The target is the IL-18 binding protein of Cervidpoxvirus, a viral decoy for the cytokine interleukin-18. Its site is a face of strands and loops, rich in tyrosines and aliphatic side chains, which a 75-residue minibinder meets with two helices.

Target sequence: MIKGILIFSIIYFTAVYGKNDCVKKRDLVIHVPTKQTEETILECRGTTYFKQYGYVYWIIGDNMLVNQADKNHYSENLQIPTKKTDCYNLPEAYLTLKNITEEMKHTKISCVLVDLKTPLKETIILQNIWDCFNTSSYSLP

Starting binder: SSEMIEKIEDFTENYLEMKEMLKEEAMARIQEVRENGGGEEEEEKIEEIIEEYLERLEHAYKGFMSMVMQVLENQ

Backbone model:
């Protein structure tokens, strides 16, 4: 009888508290295509445990929003509404690069995850990424 | 259009809620520093909290503006 009461208590606590098993994960990833194309699309994917709050957006250079940038070269498409799972909000943003110039290849491009904690920021320079792909198969002493 | 206005109103409400929660977190962190007796480093800790809060506000605004501009440009 006492053993049965303890078992019921354990099951009850597990049932009541088990729904809080979500890991408090926050993450940010930029995907850059391996080859430059006429219309190159960068993907930014965020993960946040704040289900009601979370965006990703792109920055050109140090502080310029895409809507302030040259529209002949830059456009942004945010996924609205954001995708959600049981544990996470998964915002996505796409940056389209057209008529890519040498200046653009050396310009910082950043994506930012904004939620209720310190923002996450990932920054790339296209020339560095594409140089890595162009030269990686090249030489072996 | 009424769909565009509703989306912008929803983004605005969410943005205003986020600002209030960021402010409340910053104020709670400052209060914790004061209650724990930060000593000679108390002012520096509070300054760091305020700088982080302002940075969070800046990014919250930029994210909000990016969403608003997408809705406006898709009209």
């Amino acid at each position: 009888m006492i053993k049965g009461i303890l078992i019921f208590s354990i099951i009850y606590f597990t049932a009541v508290y088990g729904k809080n098993d979500c890991v408090k994960k926050r993450d940010l990833v930029i995907h850059v295509p391996t080859k430059q194309t006429e219309e190159t699309i960068l993907e930014c994917r965020g993960t946040t445990y704040f289900k009601q709050y979370g965006y990703v957006y792109w920055i050109i250079g140090d502080n310029m929003l895409v809507n302030q940038a040259d529209k002949n070269h830059y456009s942004e498409n945010l996924q609205i509404p954001t995708k959600k799972t049981d544990c996470y909000n998964l915002p996505e943003a796409y940056l389209t690069l057209k008529n890519i110039t040498e200046e653009m290849k050396h310009t910082k491009i950043s994506c930012v995850l904004v939620d209720l904690k310190t923002p996450l920021k990932e920054t790339i320079i296209l020339q560095n990424i594409w140089d890595c792909f162009n030269t990686s198969s090249y030489s072996l002493p | 259009s009424s769909e565009m206005i509703e989306k912008i109103e929803d983004f605005t409400e969410n943005y205003l809620e986020m600002k209030e929660m960021l402010k409340e977190e910053a104020m709670a962190r400052i209060q914790e520093v004061r209650e724990n007796g930060g000593g000679e480093e108390e002012e520096e800790k509070i300054e760091e909290i305020i700088e982080e809060y302002l940075e969070r506000l800046e990014h919250a605004y930029k994210g909000f503006m990016s969403m608003v501009m997408q809705v406006l440009e898709n009209q």

All structures and binding effects here are computed, so however plausible, they remain unmeasured predictions. Mutations always refer to the binder, and the starting design is the first lead.

## Trial 1: K62M/S66Y/Q70V

On helix 2, Lys62 lies against target Tyr57 and Leu65, Ser66 grazes the site, and Gln70 hydrogen-bonds to target Asn77 and the Leu78 backbone. The triple mutant is far inferior by the score and has no reliable pose. Crowding at 66 or lost contacts at 70 could be responsible, but the effects cannot be separated.

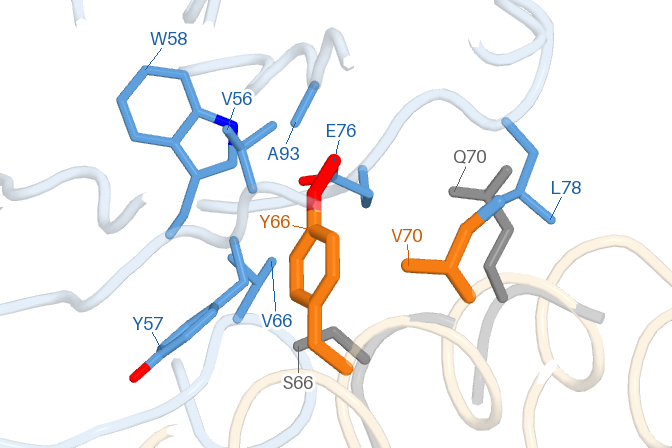
S66Y and Q70V near target Tyr57, Glu76 and Leu78, with old side chains gray, new ones orange and target residues blue. The close-ups each come from a single predicted structure, whose polar contacts are dashed; the text goes by what most predictions agree on, which may be fewer bonds.

## Trial 2: N14S/Y15S/E17L

On helix 1, Asn14 hydrogen-bonds to target Tyr55 and the Gln52 backbone, Glu17 bonds to target Tyr53, and Tyr15 has no lasting contact. These mutations are predicted to destabilize the complex severely, leaving its geometry uncertain. Serine may be too short to replace Asn14, and a leucine side chain cannot hydrogen-bond.

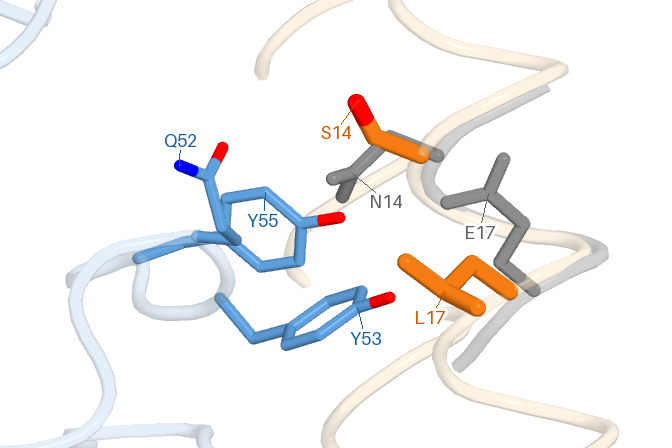
N14S and E17L, overlaid on the earlier pose, with target Gln52, Tyr53 and Tyr55.

## Trial 3: H59N/K62I

His59 hydrogen-bonds to target Tyr57 and touches Val112, Val114 and Pro119, while Lys62 covers target Tyr57 and Leu65. A much weaker binder is expected, and no dependable pose emerges. Small, polar asparagine may suit this hydrophobic patch poorly, or branched isoleucine may fit badly at 62.

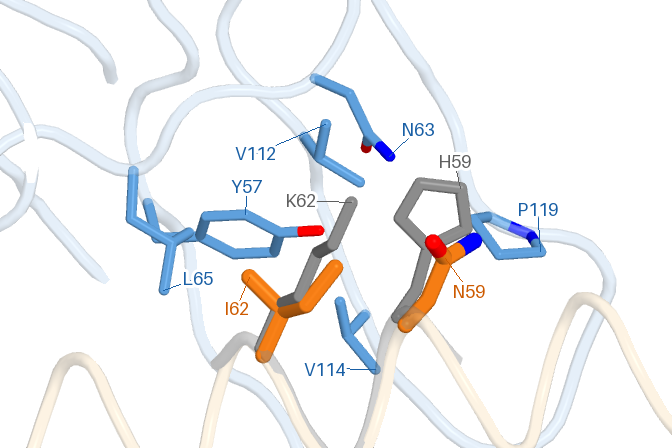
H59N/K62I, overlaid on the earlier pose, with target Tyr57, Leu65, Val112 and Pro119.

## Trial 4: Q70Y

Gln70 rests on target Asn77 and Leu78, hydrogen-bonding to both. Tyrosine here is expected to enhance affinity, and this variant becomes the current lead. It loses the Leu78 backbone bond but keeps one to Asn77 and extends its contacts to target Glu76 and Ile80. The ring's broader coverage probably explains the gain, although binder Ser66 also acquires a bond to Glu76.

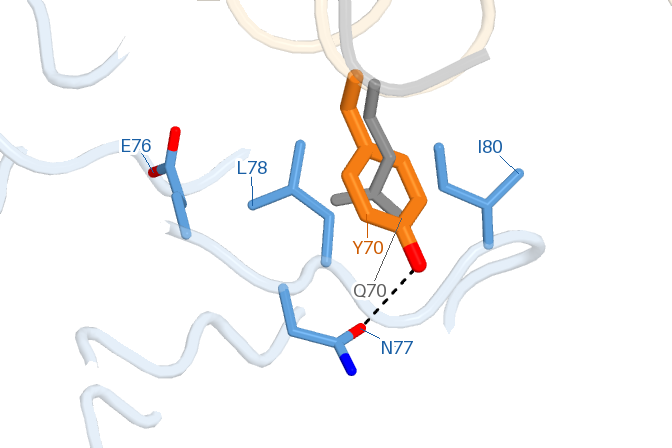
Q70Y with target Glu76, Asn77, Leu78 and Ile80.

## Trial 5: M67R

In the current lead, Met67 leans on target Tyr55. The arginine variant is far inferior by the score and cannot be placed with confidence. A charge may be hard to accommodate beside this aromatic surface, at least with the present neighbors.

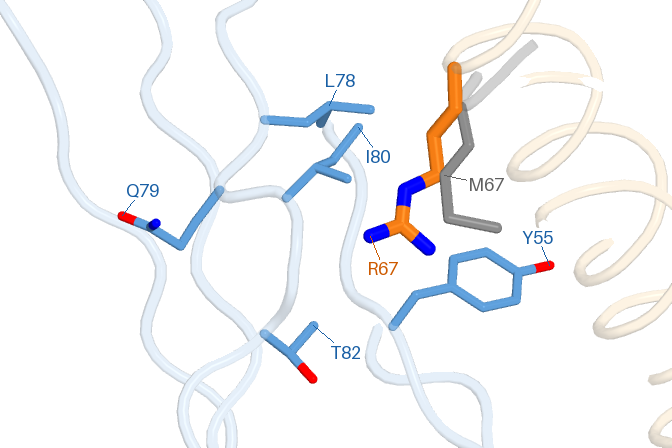
M67R with target Tyr55, Leu78 and Ile80.

## Trial 6: K62M

Lys62 lies across target Tyr57 and Leu65. With methionine, predicted affinity is essentially unchanged, so lysine stays. Methionine keeps both contacts and adds target Ile59, suggesting that a long, flexible chain matters more than charge. This also points toward the other two mutations in trial 1, though the background differs.

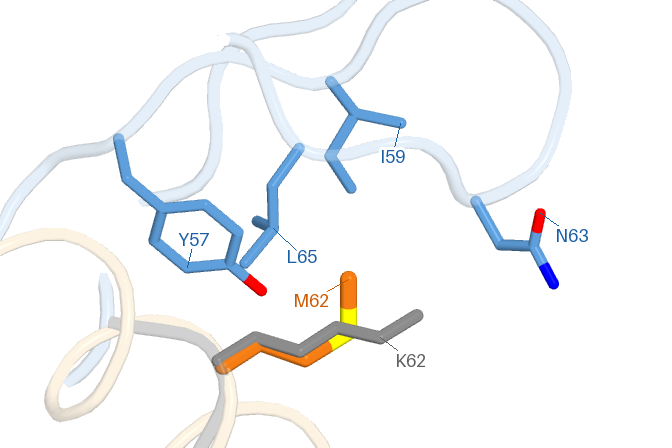
K62M with target Tyr57, Ile59 and Leu65.

## Trial 7: M18E/S66A/V71A

Met18 nestles among target Tyr53, Tyr55, Asp115 and Leu116. Ser66 bonds to target Glu76, and Val71 brushes target Ile80. Together the mutations are expected to reduce affinity sharply, and no trustworthy pose is found. A carboxylate in a largely hydrophobic pocket beside Asp115 is a likely cause, though it is not tested alone.

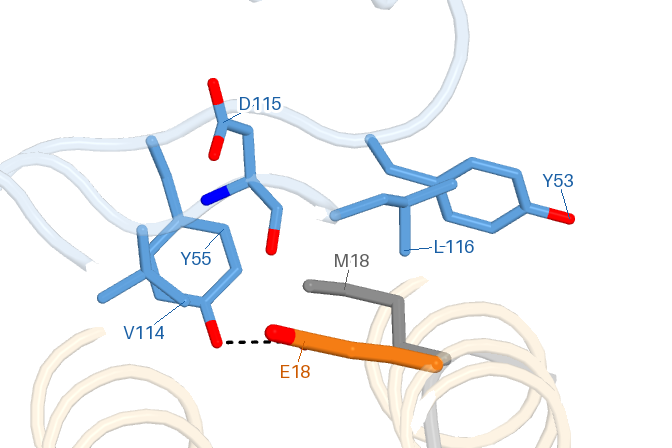
M18E with target Tyr53, Tyr55, Asp115 and Leu116.

## Trial 8: E9R/E55Y

Neither Glu9 on helix 1 nor Glu55 on helix 2 has a persistent target contact. The double mutant is expected to be a much stronger binder and takes over as the current lead. Arg9 remains out of contact, while binder Tyr55 settles against target Thr118 and Pro119. Binder Arg56 moves its hydrogen bond from Thr118 to the target Leu116 backbone, and Ser66 loses its bond. Aromatic rings pair well with proline, making E55Y the likelier contributor, but E9R may help indirectly.

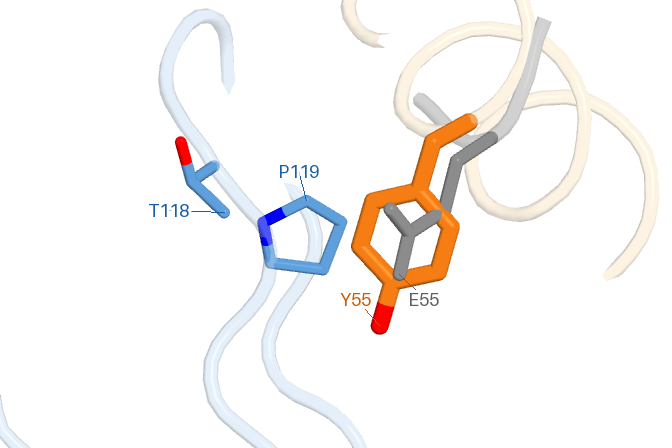
E55Y with target Thr118 and Pro119.

## Trial 9: L22Y/S66T/M67R

Leu22 touches target Leu116, Ser66 now touches target Tyr57, and Met67 meets target Tyr55 and Leu78. The combination is predicted to stabilize the complex, and all three mutations enter the current lead. Tyr22 keeps the Leu116 contact and adds a hydrogen bond to the target Asp115 backbone. Thr66 reaches both Tyr57 and Leu78, while Arg67 retains only Tyr55.

M67R alone was strongly unfavorable in trial 5, so its effect appears to depend on context. Threonine covering Leu78 may compensate, but arginine could simply be tolerated rather than helpful.

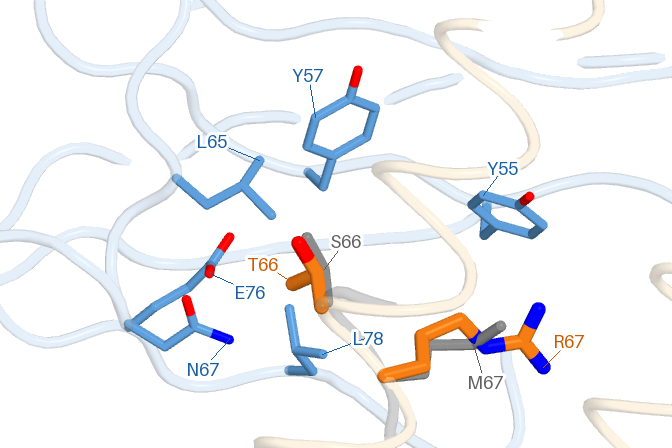
S66T and M67R with target Tyr55, Tyr57 and Leu78.

## Trial 10: H59F/G63V

His59 bonds to target Tyr57 and contacts Val112 and Pro119, while Gly63 skims target Tyr55 and Tyr57. By the score this pair is far inferior, with no credible pose. Valine may need more room than glycine leaves, or the larger ring at 59 may fit poorly.

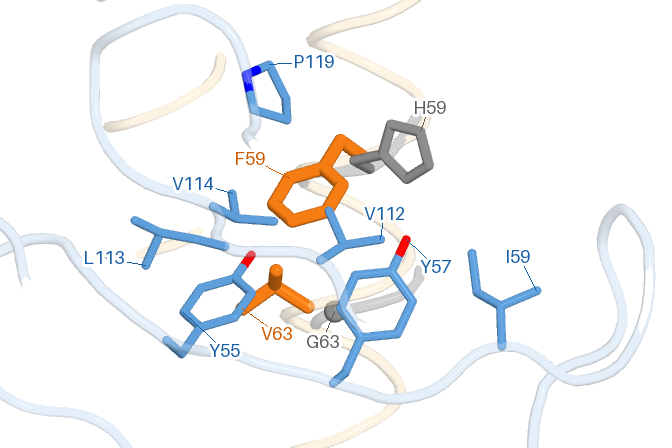
H59F/G63V, overlaid on the earlier pose, with target Tyr55, Tyr57, Val112 and Pro119.

## Trial 11: M18L/Y70L

Met18 contacts target Tyr53, Tyr55 and Val114 through Leu116, and Tyr70 spans target Asn77, Leu78 and Ile80. The two leucines are expected to give a weaker binder. Leu18 reaches only the tyrosines, and Leu70 loses Ile80 and the Asn77 hydrogen bond. Hydrophobicity without sufficient reach seems inadequate, though the loss cannot be divided between the positions.

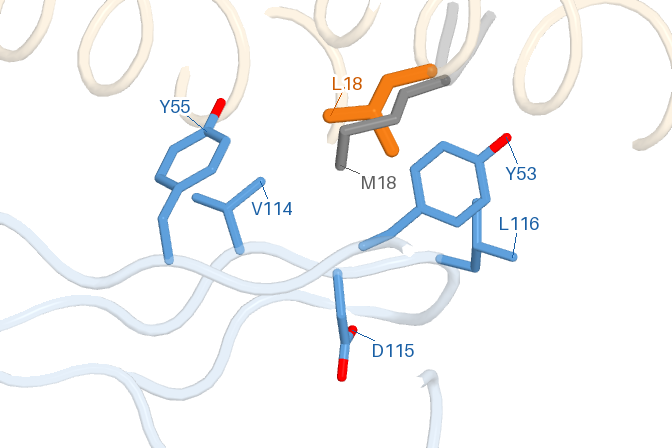
M18L with target Tyr53, Tyr55, Val114 and Leu116.

## Trial 12: E73K

Near the end of helix 2, Glu73 forms a salt bridge with target Lys71. Reversing the charge leaves the score about level, and the current lead stands. Lys73 makes only glancing contact with Lys71, so this peripheral bridge probably contributes little, as is common for ion pairs exposed to water.

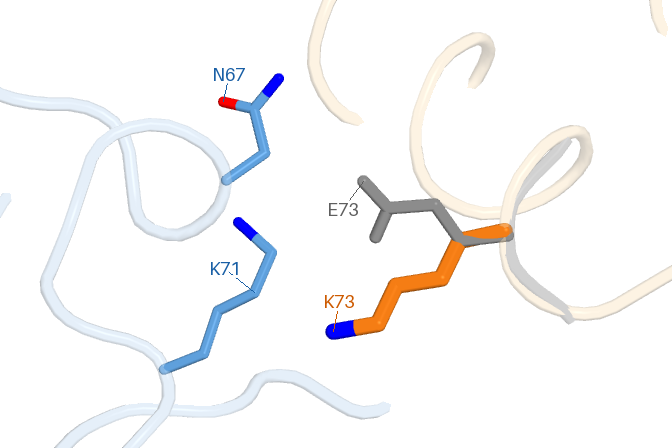
E73K with target Asn67 and Lys71.

## Trial 13: M18Q/T66F

Met18 fills its pocket beside target Tyr53 and Tyr55, and Thr66 sits against target Tyr57 and Leu78. A large drop in affinity is predicted. Gln18 bonds to the target Asp115 backbone but loses Tyr55 and Val114. Phe66 trades Tyr57 for target Leu65, Asn67 and Glu76, while binder residues 62, 69 and 73 lose contacts. A polar group in the pocket and a bulky ring disturbing helix 2 could both contribute.

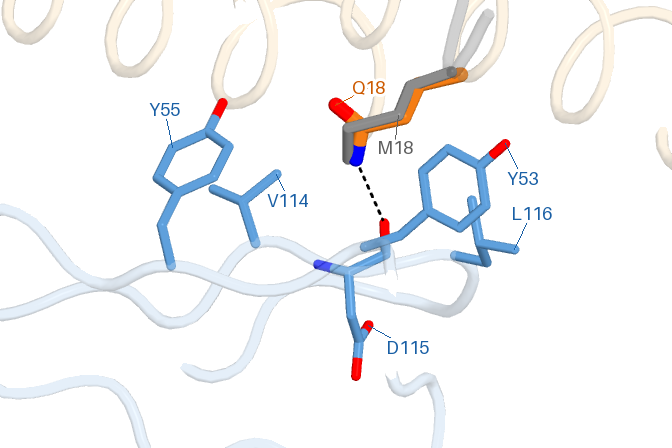
M18Q with target Tyr53, Tyr55, Asp115 and Leu116.

## Trial 14: R56Q/G63A

Arg56 bonds to the target Leu116 backbone and lies along Lys117, while Gly63 scarcely meets target Tyr55 and Tyr57. Expected affinity hardly moves, and neither mutation is kept. Gln56 bonds to the Lys117 backbone instead, and Ala63 contacts target Tyr57 and Val114. Position 63 apparently has room for a methyl group, though gains and losses may cancel.

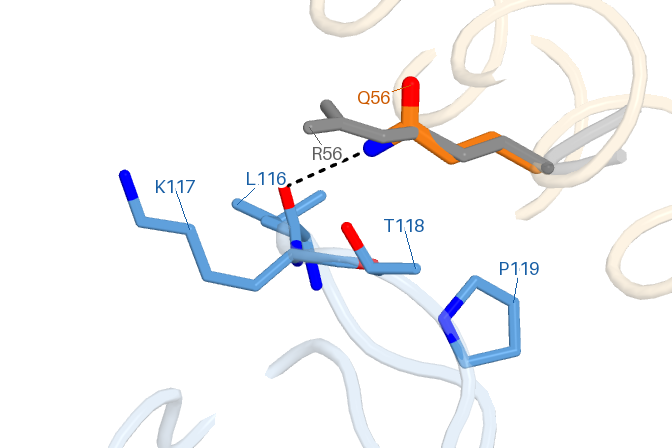
R56Q with target Leu116, Lys117 and Thr118.

## Trial 15: H59M

His59 bonds to target Tyr57 and rests against Val112 and Pro119. The methionine variant is comparable by the score, so histidine remains. Met59 preserves both nonpolar contacts and bonds to Tyr57 through its backbone, suggesting that filling this space matters more than having an imidazole ring.

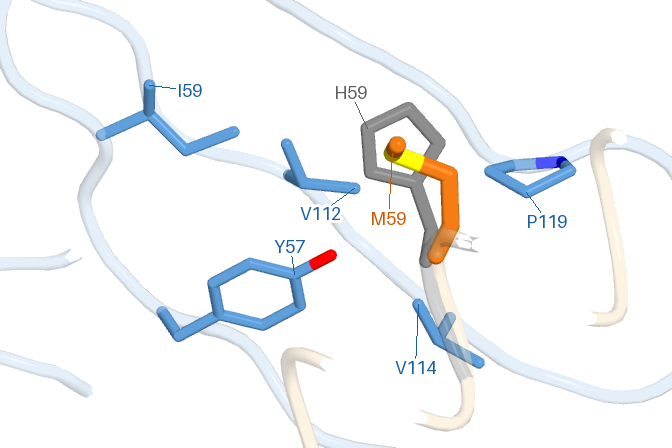
H59M with target Tyr57, Val112 and Pro119.

## Trial 16: M21E

Met21 on helix 1 touches target Tyr53 and Leu116. Glutamate is predicted to leave the complex about as stable and is not adopted. It keeps only the Leu116 contact, and its charge can perhaps point toward water.

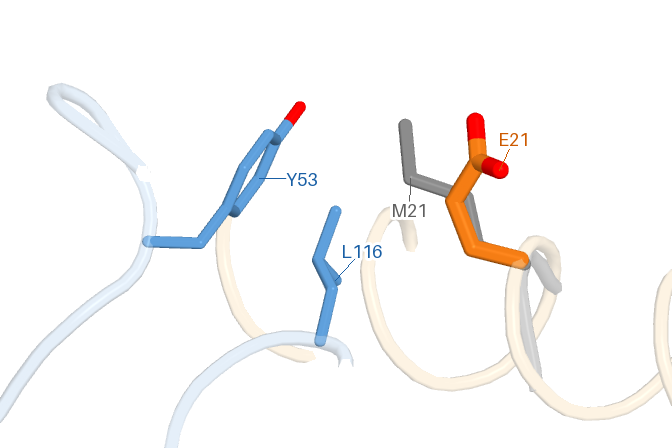
M21E with target Tyr53 and Leu116.

## The resulting design

The best design is the lead from trial 9, carrying E9R/L22Y/E55Y/S66T/M67R/Q70Y. It is far superior to the start by the score, and its interface is modelled with confidence.

Final binder: SSEMIEKIRDFTENYLEMKEMYKEEAMARIQEVRENGGGEEEEEKIEEIIEEYLYRLEHAYKGFMTRVMYVLENQ

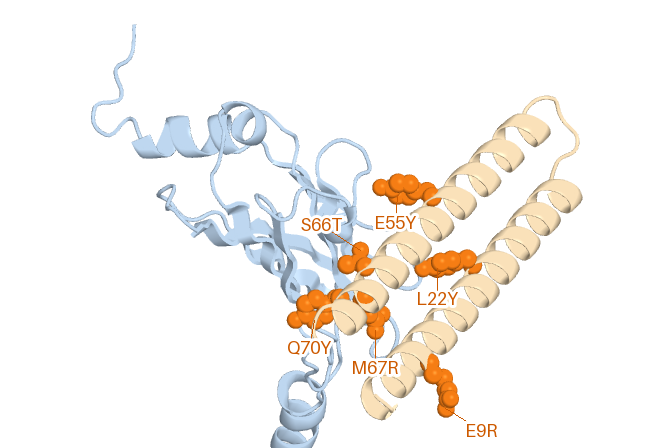
The final complex, with the target pale blue, the binder pale orange and the mutated side chains as orange spheres.

## What the target favors

The predictions favor tyrosines that extend the interface: binder position 70 over target Asn77, Leu78 and Ile80, position 55 against Thr118 and Pro119, and position 22 at the Asp115 backbone. Only Q70Y shows its benefit in isolation.

Between these, the modelled fit rests on binder Met18 in its hydrophobic pocket, with polar Asn14 and Glu17 beside target Tyr53. It accepts histidine or methionine at 59, a long unbranched chain at 62, and small residues at 63 and 66. Positions 21 and 73 tolerate changes in charge, whereas arginine at 67 depends on context.

Judging from combined mutations, the predictions argue against polar or shorter residues at 18, aliphatic replacements at 70, aromatic rings at 66, valine at 63, and removing the hydrogen bonds at 14 and 17.